The target was an N-acetyltransferase, an enzyme of the kind that transfers acetyl groups onto amines. Its site included a strand running from L78 to V83, a stretch around F22 and Y27, and a patch around I115 and N117, with the charged D29, D119 and R140 at its margins. Every structure and every change in binding here came from computation, and none was observed in an experiment.

The target sequence was: MLIQIETPDDIDAIHDLTSIAFEPMAYSDGTEAAIIGRLRASGDLTVSLVAEEDGEILGHVAFSPVMIDGVHAGWFGLGPMSVKPDRQRQGIGKALIARGLELLEKMGASGCALIGNPDVYRGAGFSSDGRLSYHDLDTRLVQHIVLHGPAPSGTLRFAPAFEN

The starting binder, a miniprotein of 79 residues, was: MALTKEEKELLKELKEFKKLYDEAKEKAKEAGLDLTDDELFDKLADAIDAEKQENHSIFYELRMQKERKKFRKSFKEFQ

The two are predicted to dock like this:
């Protein structure tokens, strides 16, 4: 298995993977593939990684800039992330996250934030100290990992591609 | 009046969740953990969700949390 930055030839496969991965999820409205396309079109797809094996794309993760209290201070958001349904729970998601954080660190990013289940992302080094917020969401779900500099505080705003 | 399909599904979910919740509450008490009812609810709900999928989406999480808030209210009334 090889984790690489996307190429133009991967775009259709990333779209198809993302659509298939989220189709069976009860709370998904099927917009995740379109979000990735909008991130790419607006120049906000800062890191886009594929996991590949035997010419097949098995997983994908996107990272995009986030604002904290209206300021981009080197913070990035994780998502969407997809793994092929028949390849889940084999460590592919963790590997994609680890490689993405490594690239963000090499770029000099301050850190990465996400909104997600603490049980899922704690193993990748994410945590919440209650200082980051997103709308009225329980702050335990608003998680981060610091790569460089101080711990963050304030209100997150994701890239325009995440807006309707 | 007969229950709708949606009402039957909710009742089934409430019964299944209550069984797991009561077991988790007993285990937390035996372990000496001082968890509020809401904290226990969230821990159990997170564990159930974490078992089901590996994909990540901000919108999935936001909608799931909105539905979880409704489910928490129904569960408190069910008990």
């Amino acid at each position: 298995m090889l984790i690489q930055i996307e190429t133009p030839d991967d775009i259709d496969a990333i779209h198809d993977l993302t659509s298939i991965a989220f189709e069976p999820m009860a709370y998904s409205d099927g917009t995740e593939a379109a979000i990735i396309g909008r991130l790419r079109a607006s120049g906000d797809l800062t890191v886009s990684l594929v996991a590949e094996e035997d010419g097949e794309i098995l997983g994908h993760v996107a990272f995009s800039p986030v604002m904290i209290d209206g300021v981009h201070a080197g913070w990035f958001g994780l998502g969407p992330m997809s793994v092929k349904p028949d390849r889940q729970r084999q460590g592919i998601g963790k590997a994609l996250i680890a490689r993405g954080l490594e690239l963000l660190e090499k770029m000099g990013a301050s850190g990465c934030a996400l909104i997600g289940n603490p049980d899922v992302y704690r193993g990748a080094g994410f945590s919440s100290d209650g200082r980051l917020s997103y709308h009225d969401l329980d702050t335990r779900l608003v998680q981060h990992i610091v790569l460089h500099g101080p711990a963050p505080s304030g209100t997150l705003r994701f890239a325009p591609a995440f807006e309707n | 009046m007969a229950l709708t399909k949606e009402e039957k599904e909710l009742l089934k979910e409430l019964k299944e969740f209550k069984k797991l919740y009561d077991e988790a509450k007993e285990k937390a008490k035996e372990a000496g953990l001082d968890l509020t009812d809401d904290e226990l609810f969230d821990k159990l709900a997170d564990a159930i969700d974490a078992e089901k999928q590996e994909n990540h989406s901000i919108f999935y999480e936001l909608r799931m949390q909105k539905e979880r808030k409704k489910f928490r209210k129904s569960f408190k009334e069910f008990q």

It met the target with its second and third helices and the loop between them. Each candidate was made from the best design so far, the parent sequence, and compared with it.

We begin with A47K+A50L+L62Y. The binder's two alanines, on helix 2, only grazed the target, while L62, on helix 3, rested against target Y134 and L137. This candidate was predicted to bind worse. K47 found no steady partner, L50 reached target R89 and V120, and Y62 added contact with H135 and a hydrogen bond to D136. However, binder E51 and S57 lost hydrogen bonds, so the larger side chains may have nudged the interface out of position.

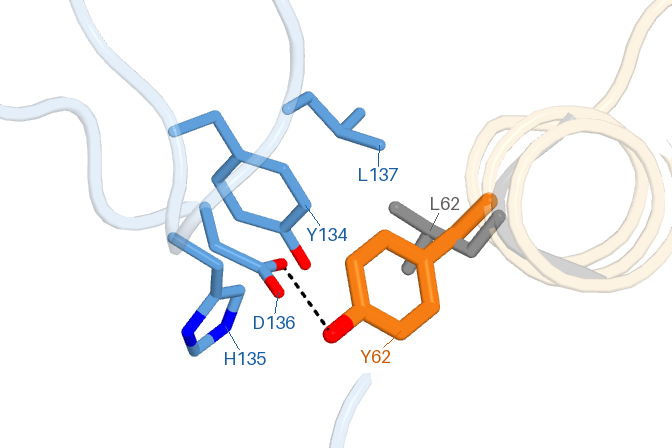
L62Y beside target Y134, H135, D136 and L137, with the old side chain gray, the new one orange and target residues blue. Each close-up shows one of several predicted models, with close polar atoms joined by dashes; some don't hold up in repeat predictions, and the text doesn't count them.

Next came D46T+F59M. On helix 2, D46 lay against target N117 and formed a salt bridge with R140; on helix 3, F59 touched target I35 and F162. Predicted binding was worse, and no reliable placement of the binder emerged. Threonine cannot form that salt bridge, which is one possible explanation.

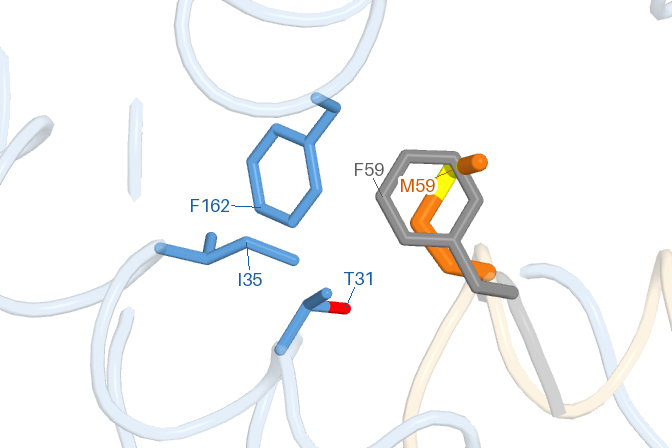
F59M with target T31, I35 and F162.

R63N+M64G shortened two neighbors on helix 3. Both had touched target Y27, and R63 also paired with target D29. The candidate was predicted to bind better and became the parent sequence. N63 kept the hydrogen bond to the Y27 backbone but gave up the salt bridge, and G64 hardly reached the target. Less bulk may have let the helix settle, though the contacts offered no clear explanation.

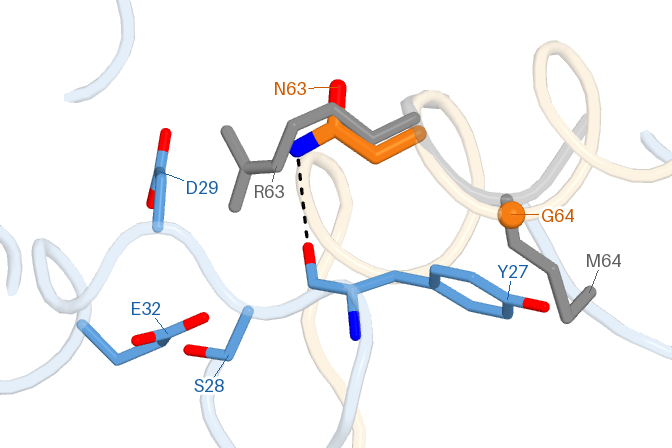
R63N and M64G near target Y27, S28, D29 and E32.

In D42E+D46P+E54D, the two helix 2 aspartates had been paired with target R140, while E54, in the loop, hydrogen-bonded to the backbone of target R89 and G93. The prediction was for far worse binding, with no trustworthy pose. Proline probably disturbed the helix as well as removing a charge, and the shorter D54 may have fallen short of its partners.

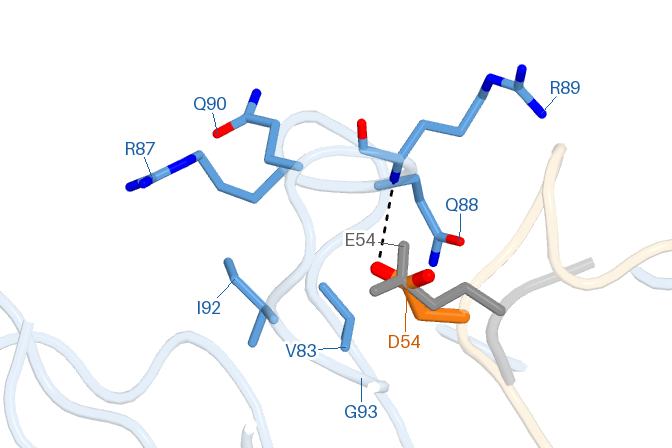
E54D near target V83, Q88, R89 and G93.

Y21F+H56F+G64M combined a helix 1 position that had no steady target contact, the lightly engaged G64, and the loop's H56, which hydrogen-bonded to target Y121 and the L78 backbone. It was predicted to bind worse. F21 stayed uninvolved and M64 touched target Y27 again. F56 packed among target L78, G79, I115 and Y121 and kept the backbone pairing with M81, but its ring could make no hydrogen bond, which this pocket may favor.

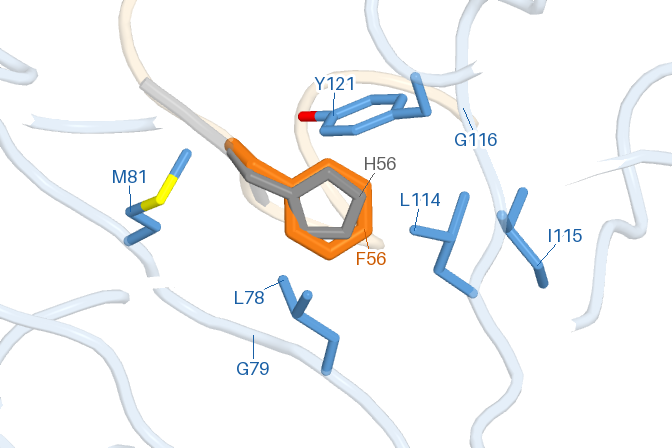
H56F among target L78, G79, M81, I115 and Y121.

K43F+H56V+L62K changed that same histidine, along with K43, which brushed target D119, and L62, which sat on target Y134 and L137. Binding was predicted to be far worse, and the complex could not be modelled with confidence. Valine probably underfilled the histidine's pocket, while lysine brought a charge to a largely nonpolar patch.

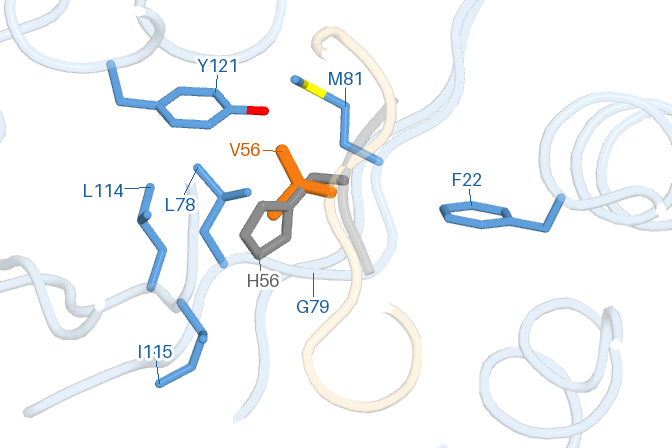
H56V with target L78, M81, L114 and Y121.

Then came Q53E+E61F. The loop's Q53 touched target V120, and E61, on helix 3, lay against target I115 and G116. Better binding was predicted, and both mutations entered the parent sequence. E53 had no lasting contact, whereas F61 extended its packing to target N117 and L141. An aromatic ring plausibly suited this surface more than a carboxylate, which is costly to shield from water, although E61F was never tested alone.

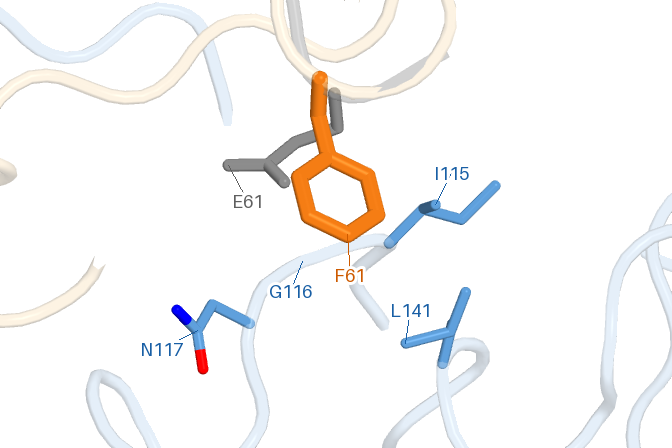
E61F against target I115, G116, N117 and L141.

D49N+Y60W altered a helix 2 aspartate that by then only skimmed target N117, and a helix 3 tyrosine lying across target M25, Y27 and S28. This pair was predicted to bind far worse, with no dependable pose. The larger tryptophan may not have fitted the tyrosine's space, but the lost charge at 49 could also have mattered.

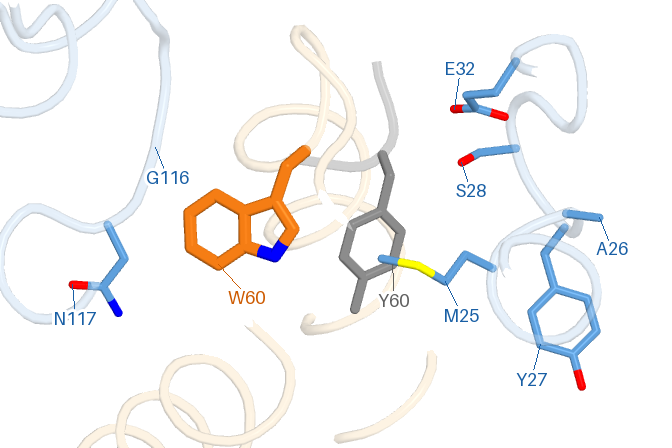
Y60W near target M25, Y27 and S28.

With D42E+F61D+L62V, the outgoing residues were D42, near target D138, F61, spread from target I115 to L141, and L62, on target L137. Predicted binding was again far worse, and the binder's position was uncertain. Putting a carboxylate back at 61 while shrinking its neighbor probably stripped away nonpolar packing.

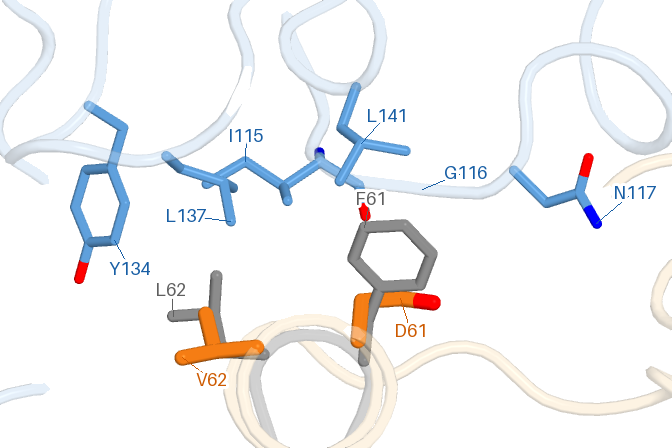
F61D and L62V with target I115, G116, Y134, L137 and L141.

S57W+Y60L replaced the loop serine, which touched target F22 and hydrogen-bonded to E32, and the tyrosine over target M25 and Y27. The result was far worse predicted binding. Yet W57 reached further, to target I35, P80 and F162, and L60 kept the tyrosine's partners and added F22. More contact need not mean a better fit: the tryptophan gave up the hydrogen bond and may have crowded the site.

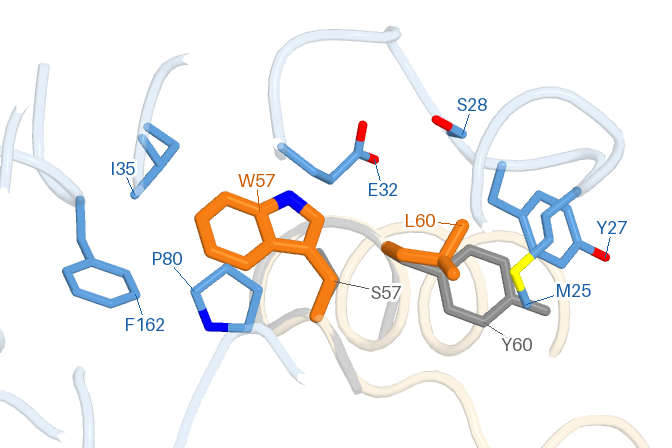
S57W and Y60L among target M25, Y27, E32, I35, P80 and F162.

H56Y+I58L+F59K revisited the histidine beside target L78 and Y121, together with two nonpolar residues at the start of helix 3. I58 touched target F158 and F162, and F59 touched target I35 and F162. This candidate was predicted to bind better, so it took over as the parent sequence. Y56 packed much as phenylalanine had, but also hydrogen-bonded to the backbone of target I115. L58 settled on target I115 and F158, and K59 formed a salt bridge with D29. A ring with a polar tip and a matched charge were both plausible gains, though their shares could not be separated.

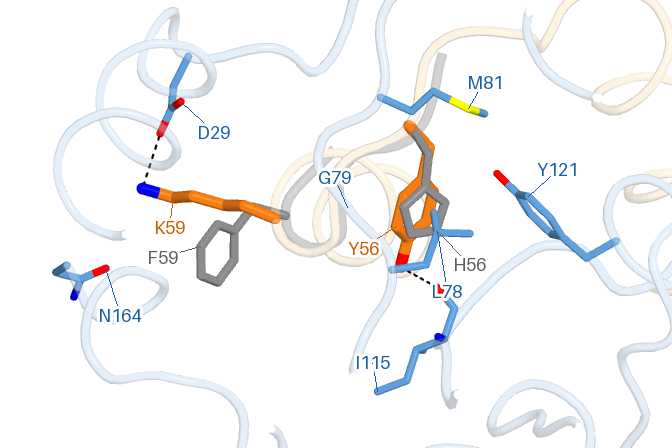
H56Y and F59K with target D29, L78, M81, I115 and Y121.

D46Q+F61L+N63Q followed. D46 held the salt bridge to target R140, F61 covered target I115 and L141, and N63 bonded to the target Y27 backbone. Far worse binding was predicted, without a credible pose. The substitutions looked mild, but together they removed a charge, removed a ring and lengthened a hydrogen-bonding side chain, any of which could have hurt.

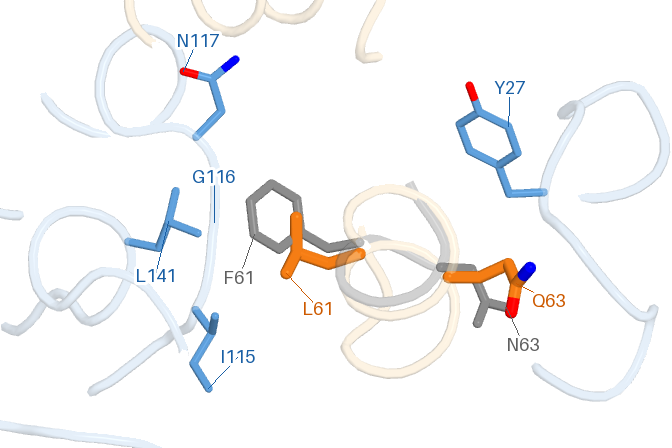
F61L and N63Q near target Y27, I115, N117 and L141.

In A47E+S57W, the alanine had made a backbone hydrogen bond to target D119, and the serine now nestled against target F22 and P80. The candidate was predicted to bind far worse. E47 kept its bond but set one negative charge beside another, and W57 again pushed toward target I35 and F162. Both candidates carrying that tryptophan fared badly, suggesting limited room, although each had a second mutation.

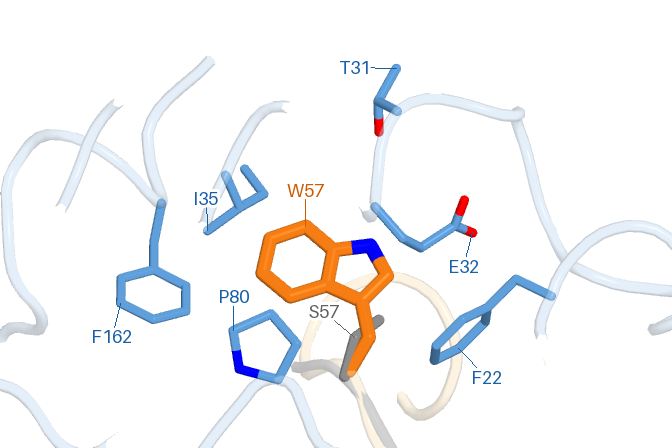
S57W among target F22, E32, I35, P80 and F162.

D42Y+A47T+L58M involved D42 against target R140, A47 beside target D119, and L58 on target I115 and F158. Here the predicted binding was far worse. Y42 nearly lost touch with R140, T47 added a hydrogen bond to D119, and M58 gained F162. Losing an acid near the arginine may have contributed, but the contacts did not account for so large a drop.

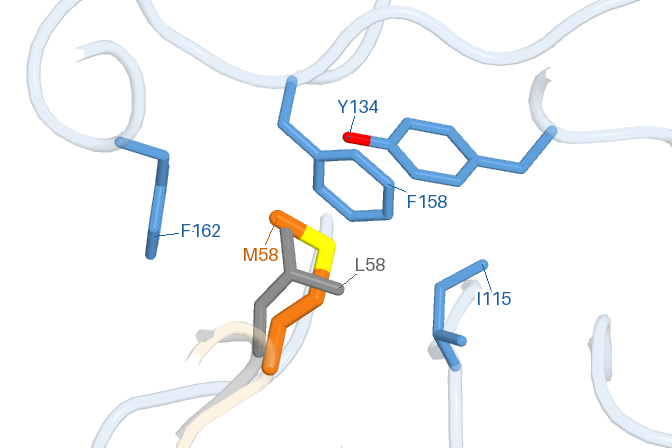
L58M with target I115, Y134, F158 and F162.

E51D+E53N+G64L changed three residues at the fringe: E51 near target R89, E53 near target N117 and V120, and G64 near target Y27. Predicted binding was essentially unchanged, and the parent sequence was kept. D51 formed a salt bridge with R89, N53 touched target M25, and L64 packed against Y27. Such peripheral contacts may have been too exposed to water to add much.

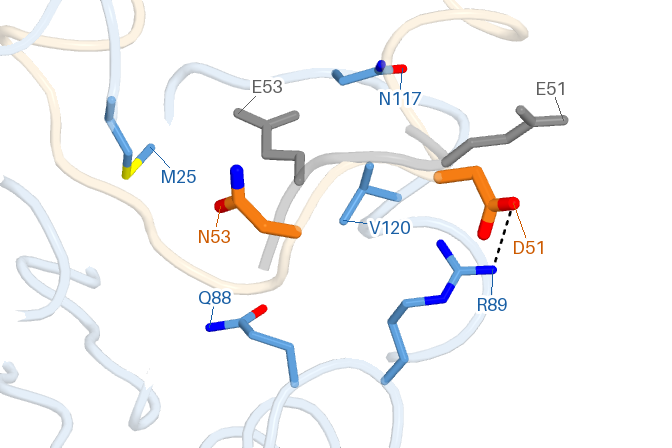
E51D and E53N near target M25, R89, N117 and V120.

Next was N55H+E67D. The loop's N55 hydrogen-bonded to target Q88 and the backbones of A21 and V83, while E67, on helix 3, leaned on target Y27. The pair was predicted to bind far worse. H55 retained those bonds and D67 gained one to Y27, but the neighboring binder E54 lost its bonds to target R89 and G93. The bulkier histidine may have displaced this part of the loop.

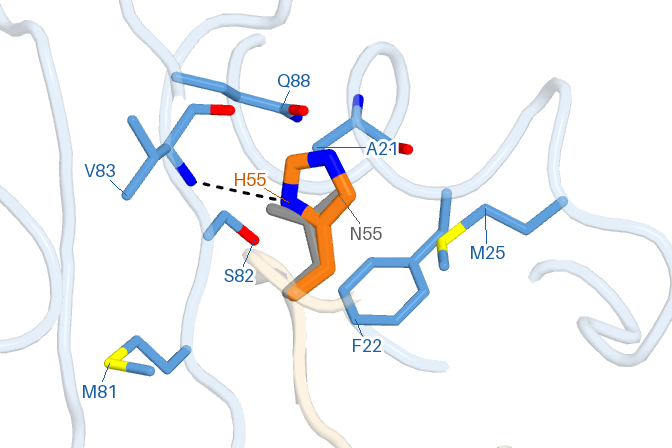
N55H among target A21, F22, M25, V83 and Q88.

D46N+L58V replaced the aspartate that engaged target N117 and R140, and the leucine on target I115 and F158. Binding was predicted to be worse. V58 kept its partners and added target F162, while N46 kept N117 but lost the salt bridge. Since asparagine has nearly the shape of aspartate, the missing charge was a likely cause, consistent with the other replacements at 46.

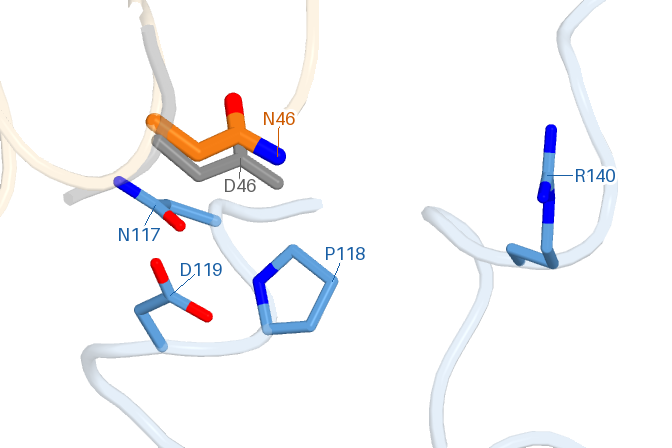
D46N beside target N117, P118, D119 and R140.

E53D+E54Q altered two loop residues. E53 scarcely touched the target, whereas E54 bonded to the backbone of target R89 and G93. The candidate was predicted to bind about as well as the parent sequence, which stayed in place. D53 reached target M25, and Q54 lay against Q88 and R89 without the old hydrogen bonds. Those bonds therefore seemed replaceable, and their loss alone may not explain what happened with N55H+E67D.

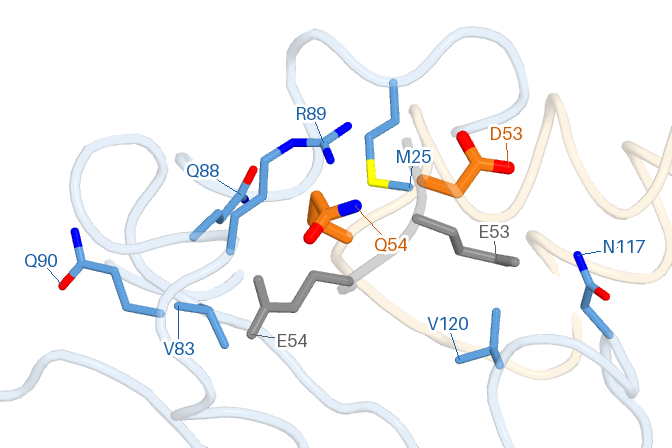
E53D and E54Q near target M25, Q88, R89 and G93.

The best design overall thus carried Q53E+H56Y+I58L+F59K+E61F+R63N+M64G. It was predicted to bind far better than the starting design, with a confidently modelled interface.

Its sequence was: MALTKEEKELLKELKEFKKLYDEAKEKAKEAGLDLTDDELFDKLADAIDAEKEENYSLKYFLNGQKERKKFRKSFKEFQ

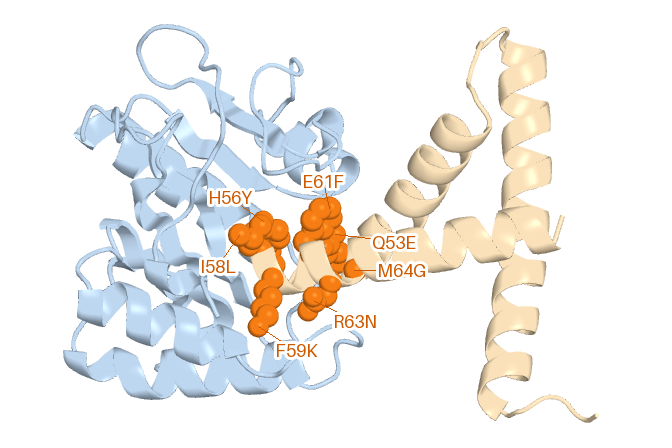
The whole final complex, with the target pale blue, the binder pale orange and side chains that differ from the start as orange spheres.

So what did this target want? Mutations always came in groups, so each preference is an inference. In the binder's loop, the predictions favored a compact asparagine at 55, a small residue at 57, and at 56 a ring able to hydrogen-bond, with tyrosine reaching the backbone of target I115. On helix 3, they favored leucine at 58 and phenylalanine at 61 around target I115, nonpolar packing at 62, tyrosine at 60 over target M25 and Y27, lysine at 59 opposite target D29, and a short asparagine at 63. On helix 2, they favored aspartates at 42 and especially 46, near target R140. Binder positions 51, 53 and 64 looked tolerant.

The predictions argued against extra bulk at binder positions 55, 57 and 60, an acid at 61 or beside target D119, and removing the charge at 46. Additional contacts alone were a poor guide to predicted binding.